The target is a VapC family toxin from a type II toxin-antitoxin system of Glycomyces.

Target sequence: MIYFDTSALMKLVVTEDETAALEAWLDGHPEQPWATSDLTRVELLRGVMRRQPMALLQAQQLITRMVRVPLSDGILLYAPTCQPPLLRSLDAIHLASVMEFRKEIDWMLVYDKRLLEVANLNGINVASPS

The starting design is an 83-residue helical minibinder: SNQEAKDILKAGGPDAKILRAVLESFKAFLLTPVNKLFDLKIRTRQEYAEEGTEESKTTYLFIKDVYDDIKADYDEVADVLSQ

Predicted complex (target, then binder):
């Protein structure tokens, strides 16, 4: 599966400078299902409503077609142990979600430099197409 | 912005109907993680009160921080919909 953090998924809902490169990268990986966290629903709502409220329909349609990683007790209780001084709470949940399903996750799409570094150090295969 | 969303809902018409339906759907989605995190916040607070360790404190404060963020988003959606 390809796991999207919120910044990556935002680029598919609201066109940004990296959107074309991200779409091209995804076209090169056509056989892998898309996955994201239930946390992404929270973060996309905030981000899309700030920028383009009517794009919330596209955000909803996109998320409902993706494999969901639920906010389980295991993820939520593991995430604080991934919060060295380098990660924010929400980024630690994204990392914990990927770590829980690391056997099923082939790629993590990440644009935040701290999360990218920590994910890579944990042996997660990361990409930031731009 | 939240104000742009409120303005669309106030103006009425097809865009307002679409936006209201989508916001209600997002609000419904947020309820599960809000309830999960509230229960976990209460449980981790009790564990911290009983154990008093730095580890139990860190866990509680992490869960509280995540709950506060998600609850704020739920409340913002509810506020926008109250138009």
């Amino acid at each position: 599966m390809i796991y999207f953090d919120t910044s990556a998924l935002m680029k598919l809902v609201v066109t940004e400078d990296e959107t074309a490169a991200l779409e091209a990268w995804l076209d090169g990986h056509p056989e892998q299902p898309w996955a994201t966290s239930d946390l992404t629903r929270v973060e996309l709502l905030r981000g899309v409503m700030r920028r383009q409220p009517m794009a919330l329909l596209q955000a909803q349609q996109l998320i409902t077609r993706m494999v969901r990683v639920p906010l389980s007790d295991g993820i939520l209780l593991y995430a604080p142990t991934c919060q060295p001084p380098l990660l924010r709470s929400l980024d630690a949940i994204h990392l914990a979600s990927v770590m829980e399903f690391r056997k099923e996750i082939d790629w993590m799409l990440v644009y935040d430099k701290r999360l990218l570094e920590v994910a890579n150090l944990n042996g997660i295969n990361v990409a930031s197409p731009s | 912005s939240n104000q742009e969303a409120k303005d669309i809902l106030k103006a009425g018409g097809p865009d307002a109907k679409i936006l209201r339906a989508v916001l209600e759907s997002f609000k419904a989605f947020l309820l599960t993680p809000v309830n999960k995190l509230f229960d976990l916040k209460i449980r981790t607070r009790q564990e911290y009160a009983e154990e008093g360790t730095e580890e139990s404190k860190t866990t509680y404060l992490f869960i509280k921080d995540v709950y506060d963020d998600i609850k704020a988003d739920y409340d913002e959606v509810a506020d926008v919909l109250s138009q």

The site is mostly helical and spans target residues D38 to Q60 and L71 to I93, mixing nonpolar and charged side chains. All structures and outcomes here come from a model's predictions, and none is measured. Target residues are always labeled as such; all others belong to the binder. Each step starts from the best design so far and is compared with it.

## Step 1: E4->F

E4, in helix 1, rests against target P53. The substitution is computed to be favorable and is carried forward. F4 keeps that contact, I8 also reaches target P53, and S1 loses its backbone hydrogen bonds to target M49 and R50. A nonpolar side chain probably suits the proline ring better than a carboxylate does.

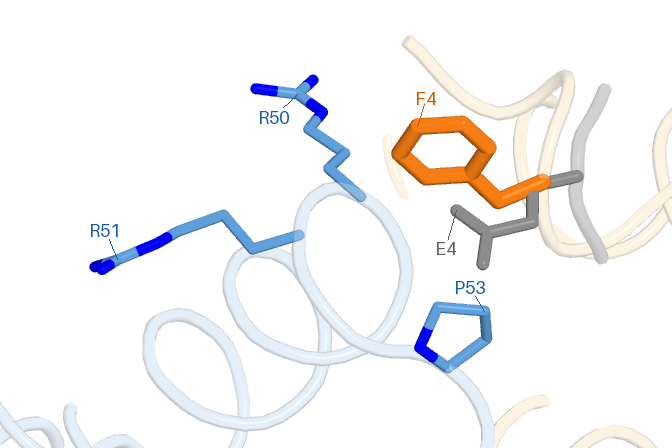
E4->F near target R50, R51 and P53, with the old side chain gray, the new one orange and target residues blue. Dashes in these pictures mark polar contacts in a single prediction; the text follows the consensus of the predictions, so the two can differ.

## Step 2: N2->T + P33->L

N2, in the opening loop, grazes target M49 and R50, while P33 in helix 2 grazes target L71. The pair is computed to be strongly unfavorable. T2 has no stable contact, and L33 remains marginal. The binder shifts, taking F4 and A5 off target P53, but neither substitution can be singled out as the cause.

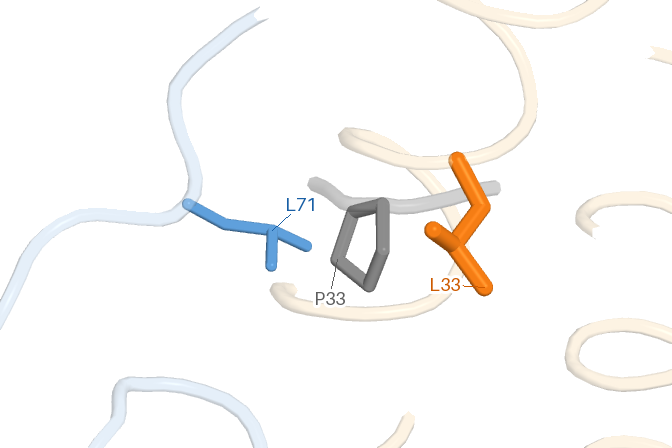
P33->L near target L71, with the old binder overlaid on the new pose.

## Step 3: D15->A + F29->L

In helix 2, D15 lies against target M54, and F29 covers target D38, R41 and V42. Together the substitutions are computed to be unfavorable. A15 keeps its partner, whereas L29 retains only target R41. Reduced coverage may contribute, though the two effects are not separated.

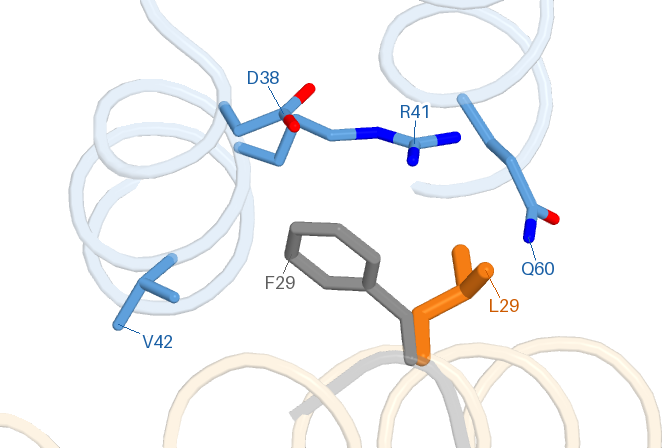
F29->L beside target D38, R41 and V42.

## Step 4: F26->I + R43->Q

F26 sits on target L45 and R46, and R43 forms a salt bridge with target D73. This combination is computed to be very unfavorable. I26 touches only target L45, and Q43 has no lasting partner. Losing either the broad ring or the charge pair could be responsible.

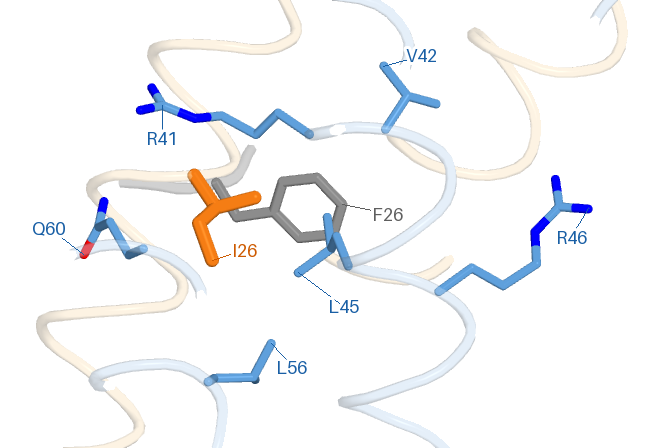
F26->I among target V42, L45 and R46.

## Step 5: D15->A

D15, the neighbor of target M54, now changes alone. The result is computed to be strongly unfavorable. A15 still touches the methionine, but the pose moves, with L19 leaving target P53 and V22 leaving target L57. Aspartate may stabilize the start of helix 2. The contacts do not explain why the penalty is milder when F29->L is also present.

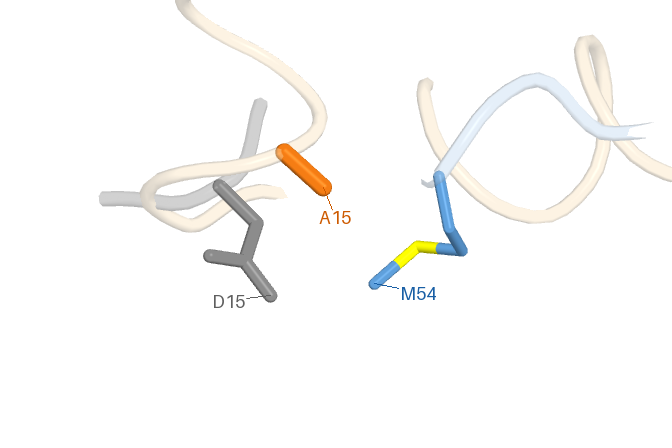
D15->A next to target M54.

## Step 6: K27->L

K27, in helix 2, has no consistent contact with the target. Its replacement is computed to be neutral and is not kept. L27 finds no partner either, so the added nonpolar surface presumably has nothing to bury against.

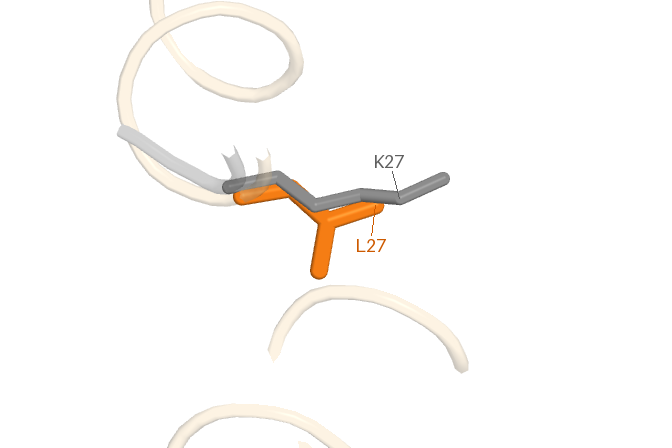
K27->L, with no target residue close enough to draw.

## Step 7: S25->D

S25, also in helix 2, hydrogen bonds to target Q60. The computed outcome is essentially unchanged, and serine stays. D25 preserves the bond and adds a salt bridge to target R41. The cost of stripping water from the charges may cancel the benefit of pairing them.

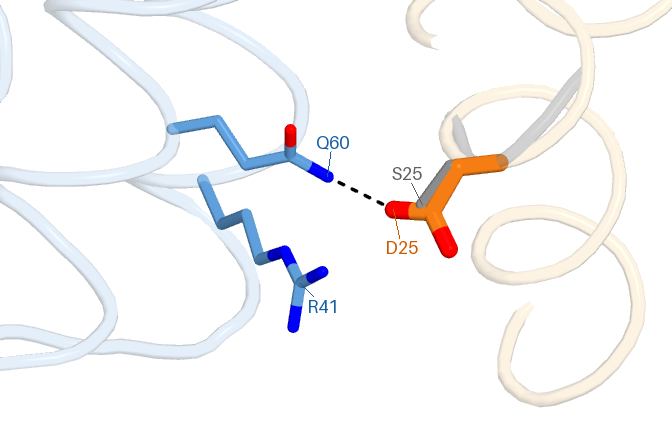
S25->D near target R41 and Q60.

## Step 8: D69->M

D69, in helix 3, only brushes target L90. Methionine is computed to make little difference and is set aside. M69 does settle against the leucine, but a flexible side chain may gain little from what is probably an edge contact.

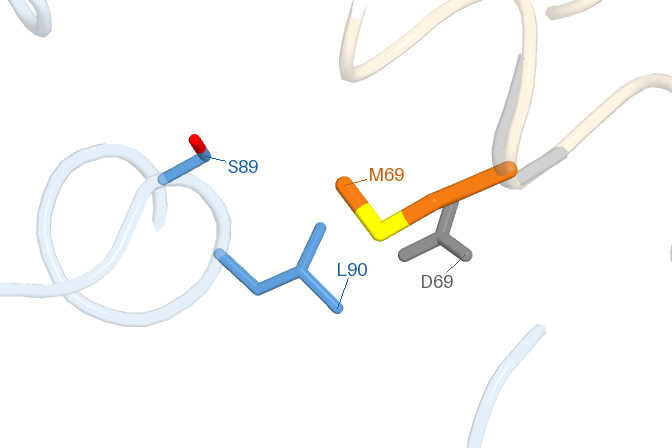
D69->M near target S89 and L90.

## Step 9: L19->I

L19, early in helix 2, contacts target P53. This substitution is computed to be favorable and joins the best design so far. I19 spans target P53 and M54, while I18 gains target L57 and V22 gains target Q60. Branching closer to the backbone seems to fit this nonpolar patch better.

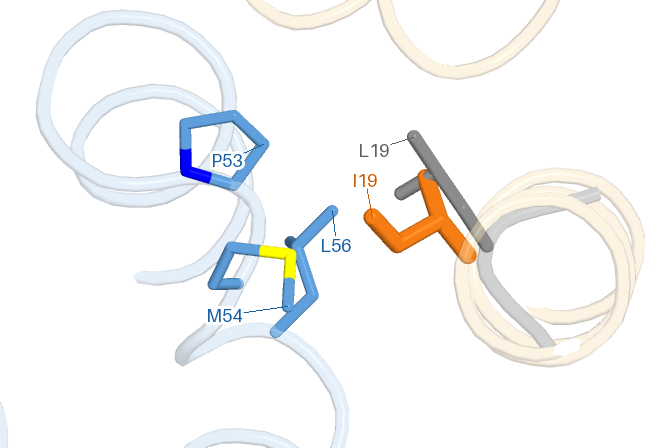
L19->I beside target P53, M54 and L56.

## Step 10: F62->V

F62, in helix 3, reaches target A79, P80, S89, A92 and I93. Valine is computed to be about neutral and is not adopted. V62 keeps only target P80 and S89, but T59, D65 and D69 pick up contacts nearby. These may compensate for the missing ring.

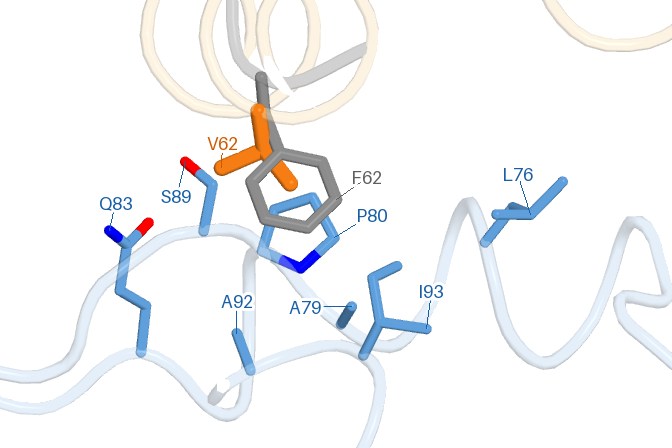
F62->V among target A79, P80, S89, A92 and I93.

## Step 11: F29->G

F29 now lies across target D38 and R41. Removing its side chain is computed to be unfavorable. G29 hardly reaches target R41, and S25 loses its hydrogen bond to target Q60. The likely costs are lost packing and glycine's tendency to loosen a helix.

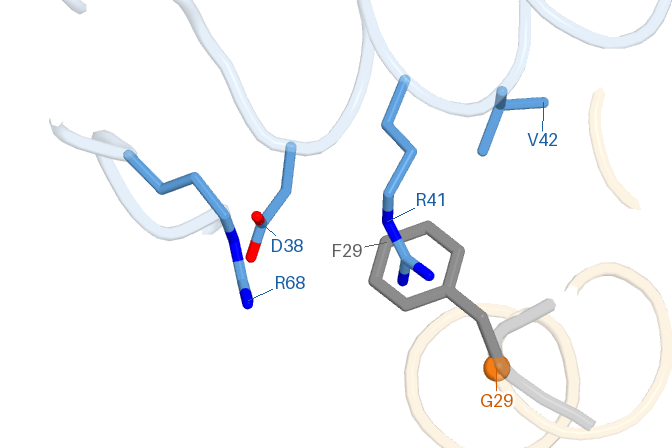
F29->G near target D38, R41 and V42.

## Step 12: F26->A + D65->S

F26 contacts target V42, L45 and R46, and D65 in helix 3 hydrogen bonds to target S89. The two are jointly computed to be unfavorable. S65 keeps the bond, while A26 only skims target L45. The missing ring is a plausible cause, consistent with step 4, though F26 changes with a partner both times.

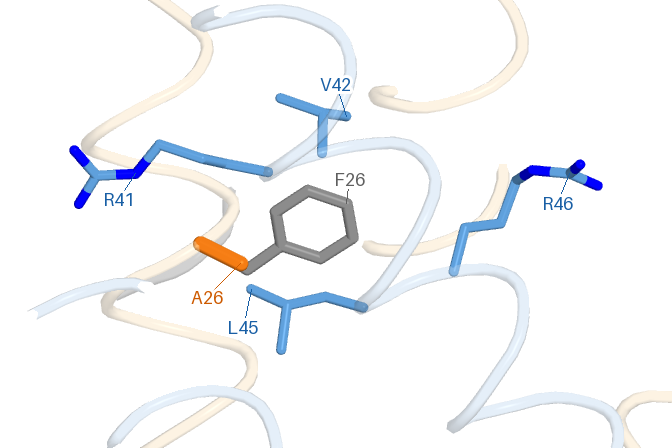
F26->A beside target V42, L45 and R46.

## Step 13: F4->A + P33->L

F4 rests on target P53, and P33 is at the fringe of target L71. The pair is computed to be favorable, and both are carried forward. A4 still meets the proline, L33 packs against target L71, and F29 regains target V42. Leucine may add nonpolar contact and regularize helix 2, although it accompanies a large loss in step 2 and the credit here cannot be divided. Position 4 apparently needs no ring, so the gain in step 1 may come from removing glutamate.

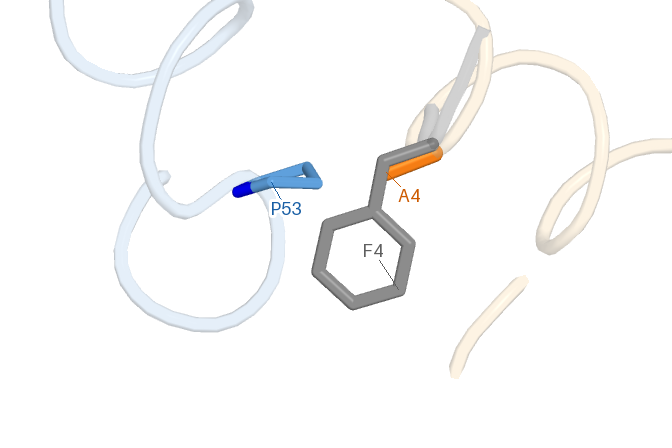
F4->A next to target P53.

## Step 14: R43->E

R43, in helix 2, pairs with target D73. Reversing its charge is computed to be neutral, and arginine stays. E43 makes no stable contact. The salt bridge appears dispensable, perhaps because K36 also pairs with that aspartate. This points toward F26->I as the costly part of step 4, without proving it.

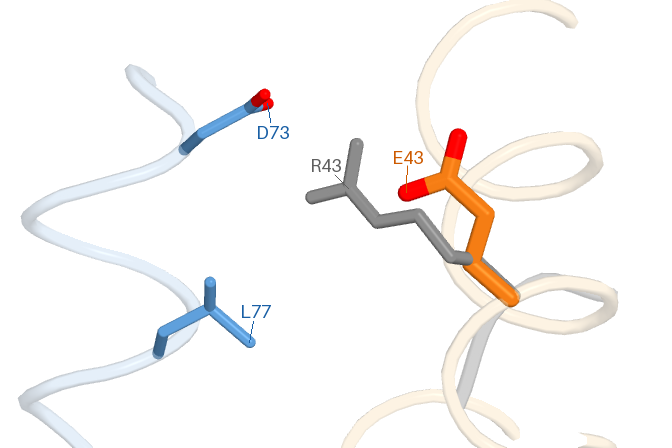
R43->E near target D73 and L77.

## Step 15: N2->T

N2 makes glancing contact with target M49 and R50. Threonine is computed to have no clear effect and is not retained. T2 touches the same residues just as lightly. With N2->T and P33->L now tolerated together, the loss in step 2 may depend on the surrounding sequence, which differs at positions 4 and 19.

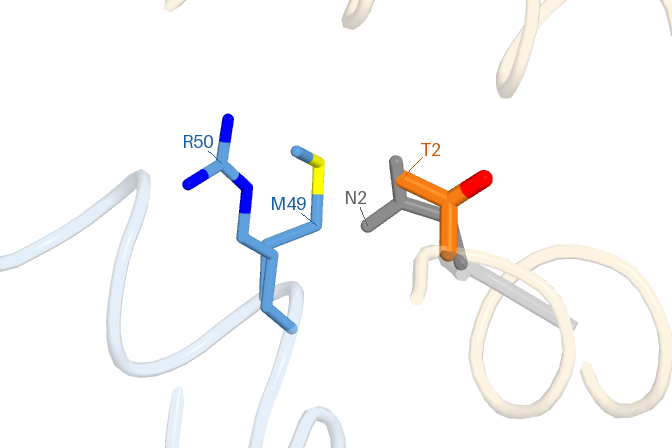
N2->T near target M49 and R50.

## Step 16: S25->I + L40->K

S25 now just brushes target Q60, while L40 in helix 2 lies against target D73 and L76. The combination is computed to be unfavorable. I25 reaches target L45, K40 has no steady partner, and I8 and I19 lose target M54. Lysine may be a poor cover for target L76, or isoleucine may nudge the helix out of place.

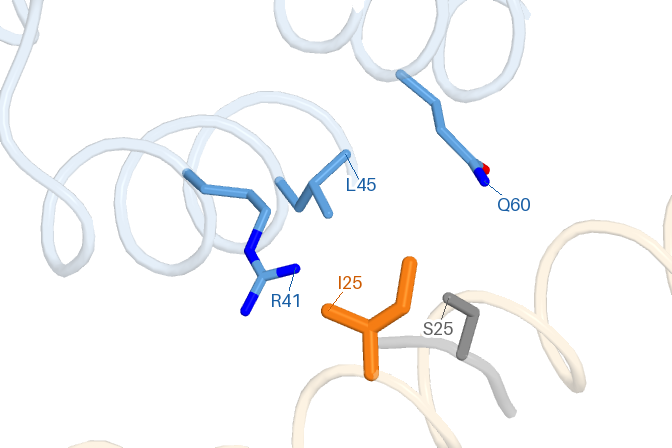
S25->I near target R41, L45 and Q60.

## Step 17: L23->F

L23, in helix 2, touches target M49 and L56. The larger side chain is computed to be unfavorable. F23 has the same partners, but V80 in helix 3 loses target M49. The ring may crowd a space that leucine already fills.

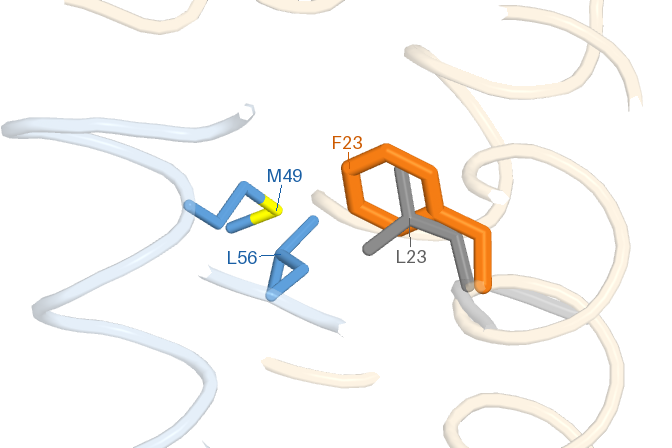
L23->F beside target M49 and L56.

## Step 18: A5->Y

A5, in helix 1, sits against target P53. Tyrosine here is computed to be unfavorable. Y5 adds a contact with target M49, and V80 again loses that residue. Extra bulk may disturb how the binder's helices share the methionine.

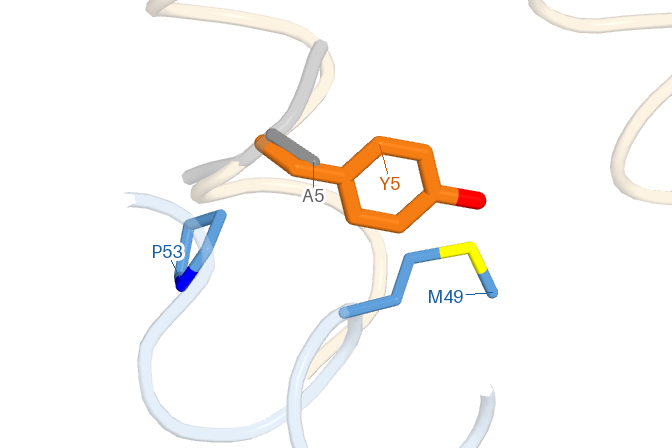
A5->Y near target M49 and P53.

## Step 19: K36->Q

K36, in helix 2, forms a salt bridge with target D73. The change is computed to be neutral, so lysine remains. Q36 hydrogen bonds to target D73 and to the backbone of target L71, which plausibly replaces the charge pair.

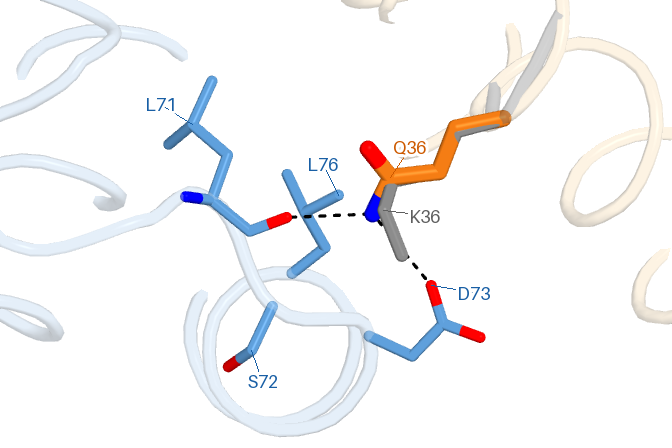
K36->Q among target L71, S72, D73 and L76.

## The best design and what the predictions favor

The best design comes from step 13 and differs from the start by E4->A + L19->I + P33->L. It is computed to be much more favorable than the start, with a confidently predicted interface.

Final sequence: SNQAAKDILKAGGPDAKIIRAVLESFKAFLLTLVNKLFDLKIRTRQEYAEEGTEESKTTYLFIKDVYDDIKADYDEVADVLSQ

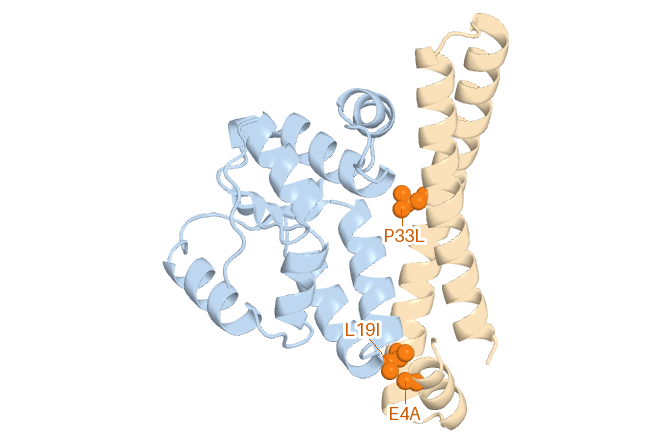
The final complex, with the target pale blue, the binder pale orange and side chains that differ from the start as orange spheres.

The predictions favor closely fitted nonpolar side chains around target M49, P53, M54 and L56: isoleucine at 19, leucine at 23, a small residue at 5, and alanine or phenylalanine over glutamate at 4. Aspartate at 15 is preferred to alanine. Phenylalanines at 26 and 29 cover target D38, R41, V42, L45 and R46, while leucines at 33 and 40 meet target L71 and L76. The support for 26, 33 and 40 comes only from paired substitutions.

Helix 3 adds salt bridges from binder D73 and E76 to target R46 and R50, both untested, and its F62 can shrink to valine with little predicted effect. Either salt bridge to target D73 can be given up singly, and extra contacts from D25 or M69 bring no computed gain. The predictions argue against aromatic bulk at 5 and 23, against shrinking the rings at 26 and 29, and against judging a substitution by added contacts alone.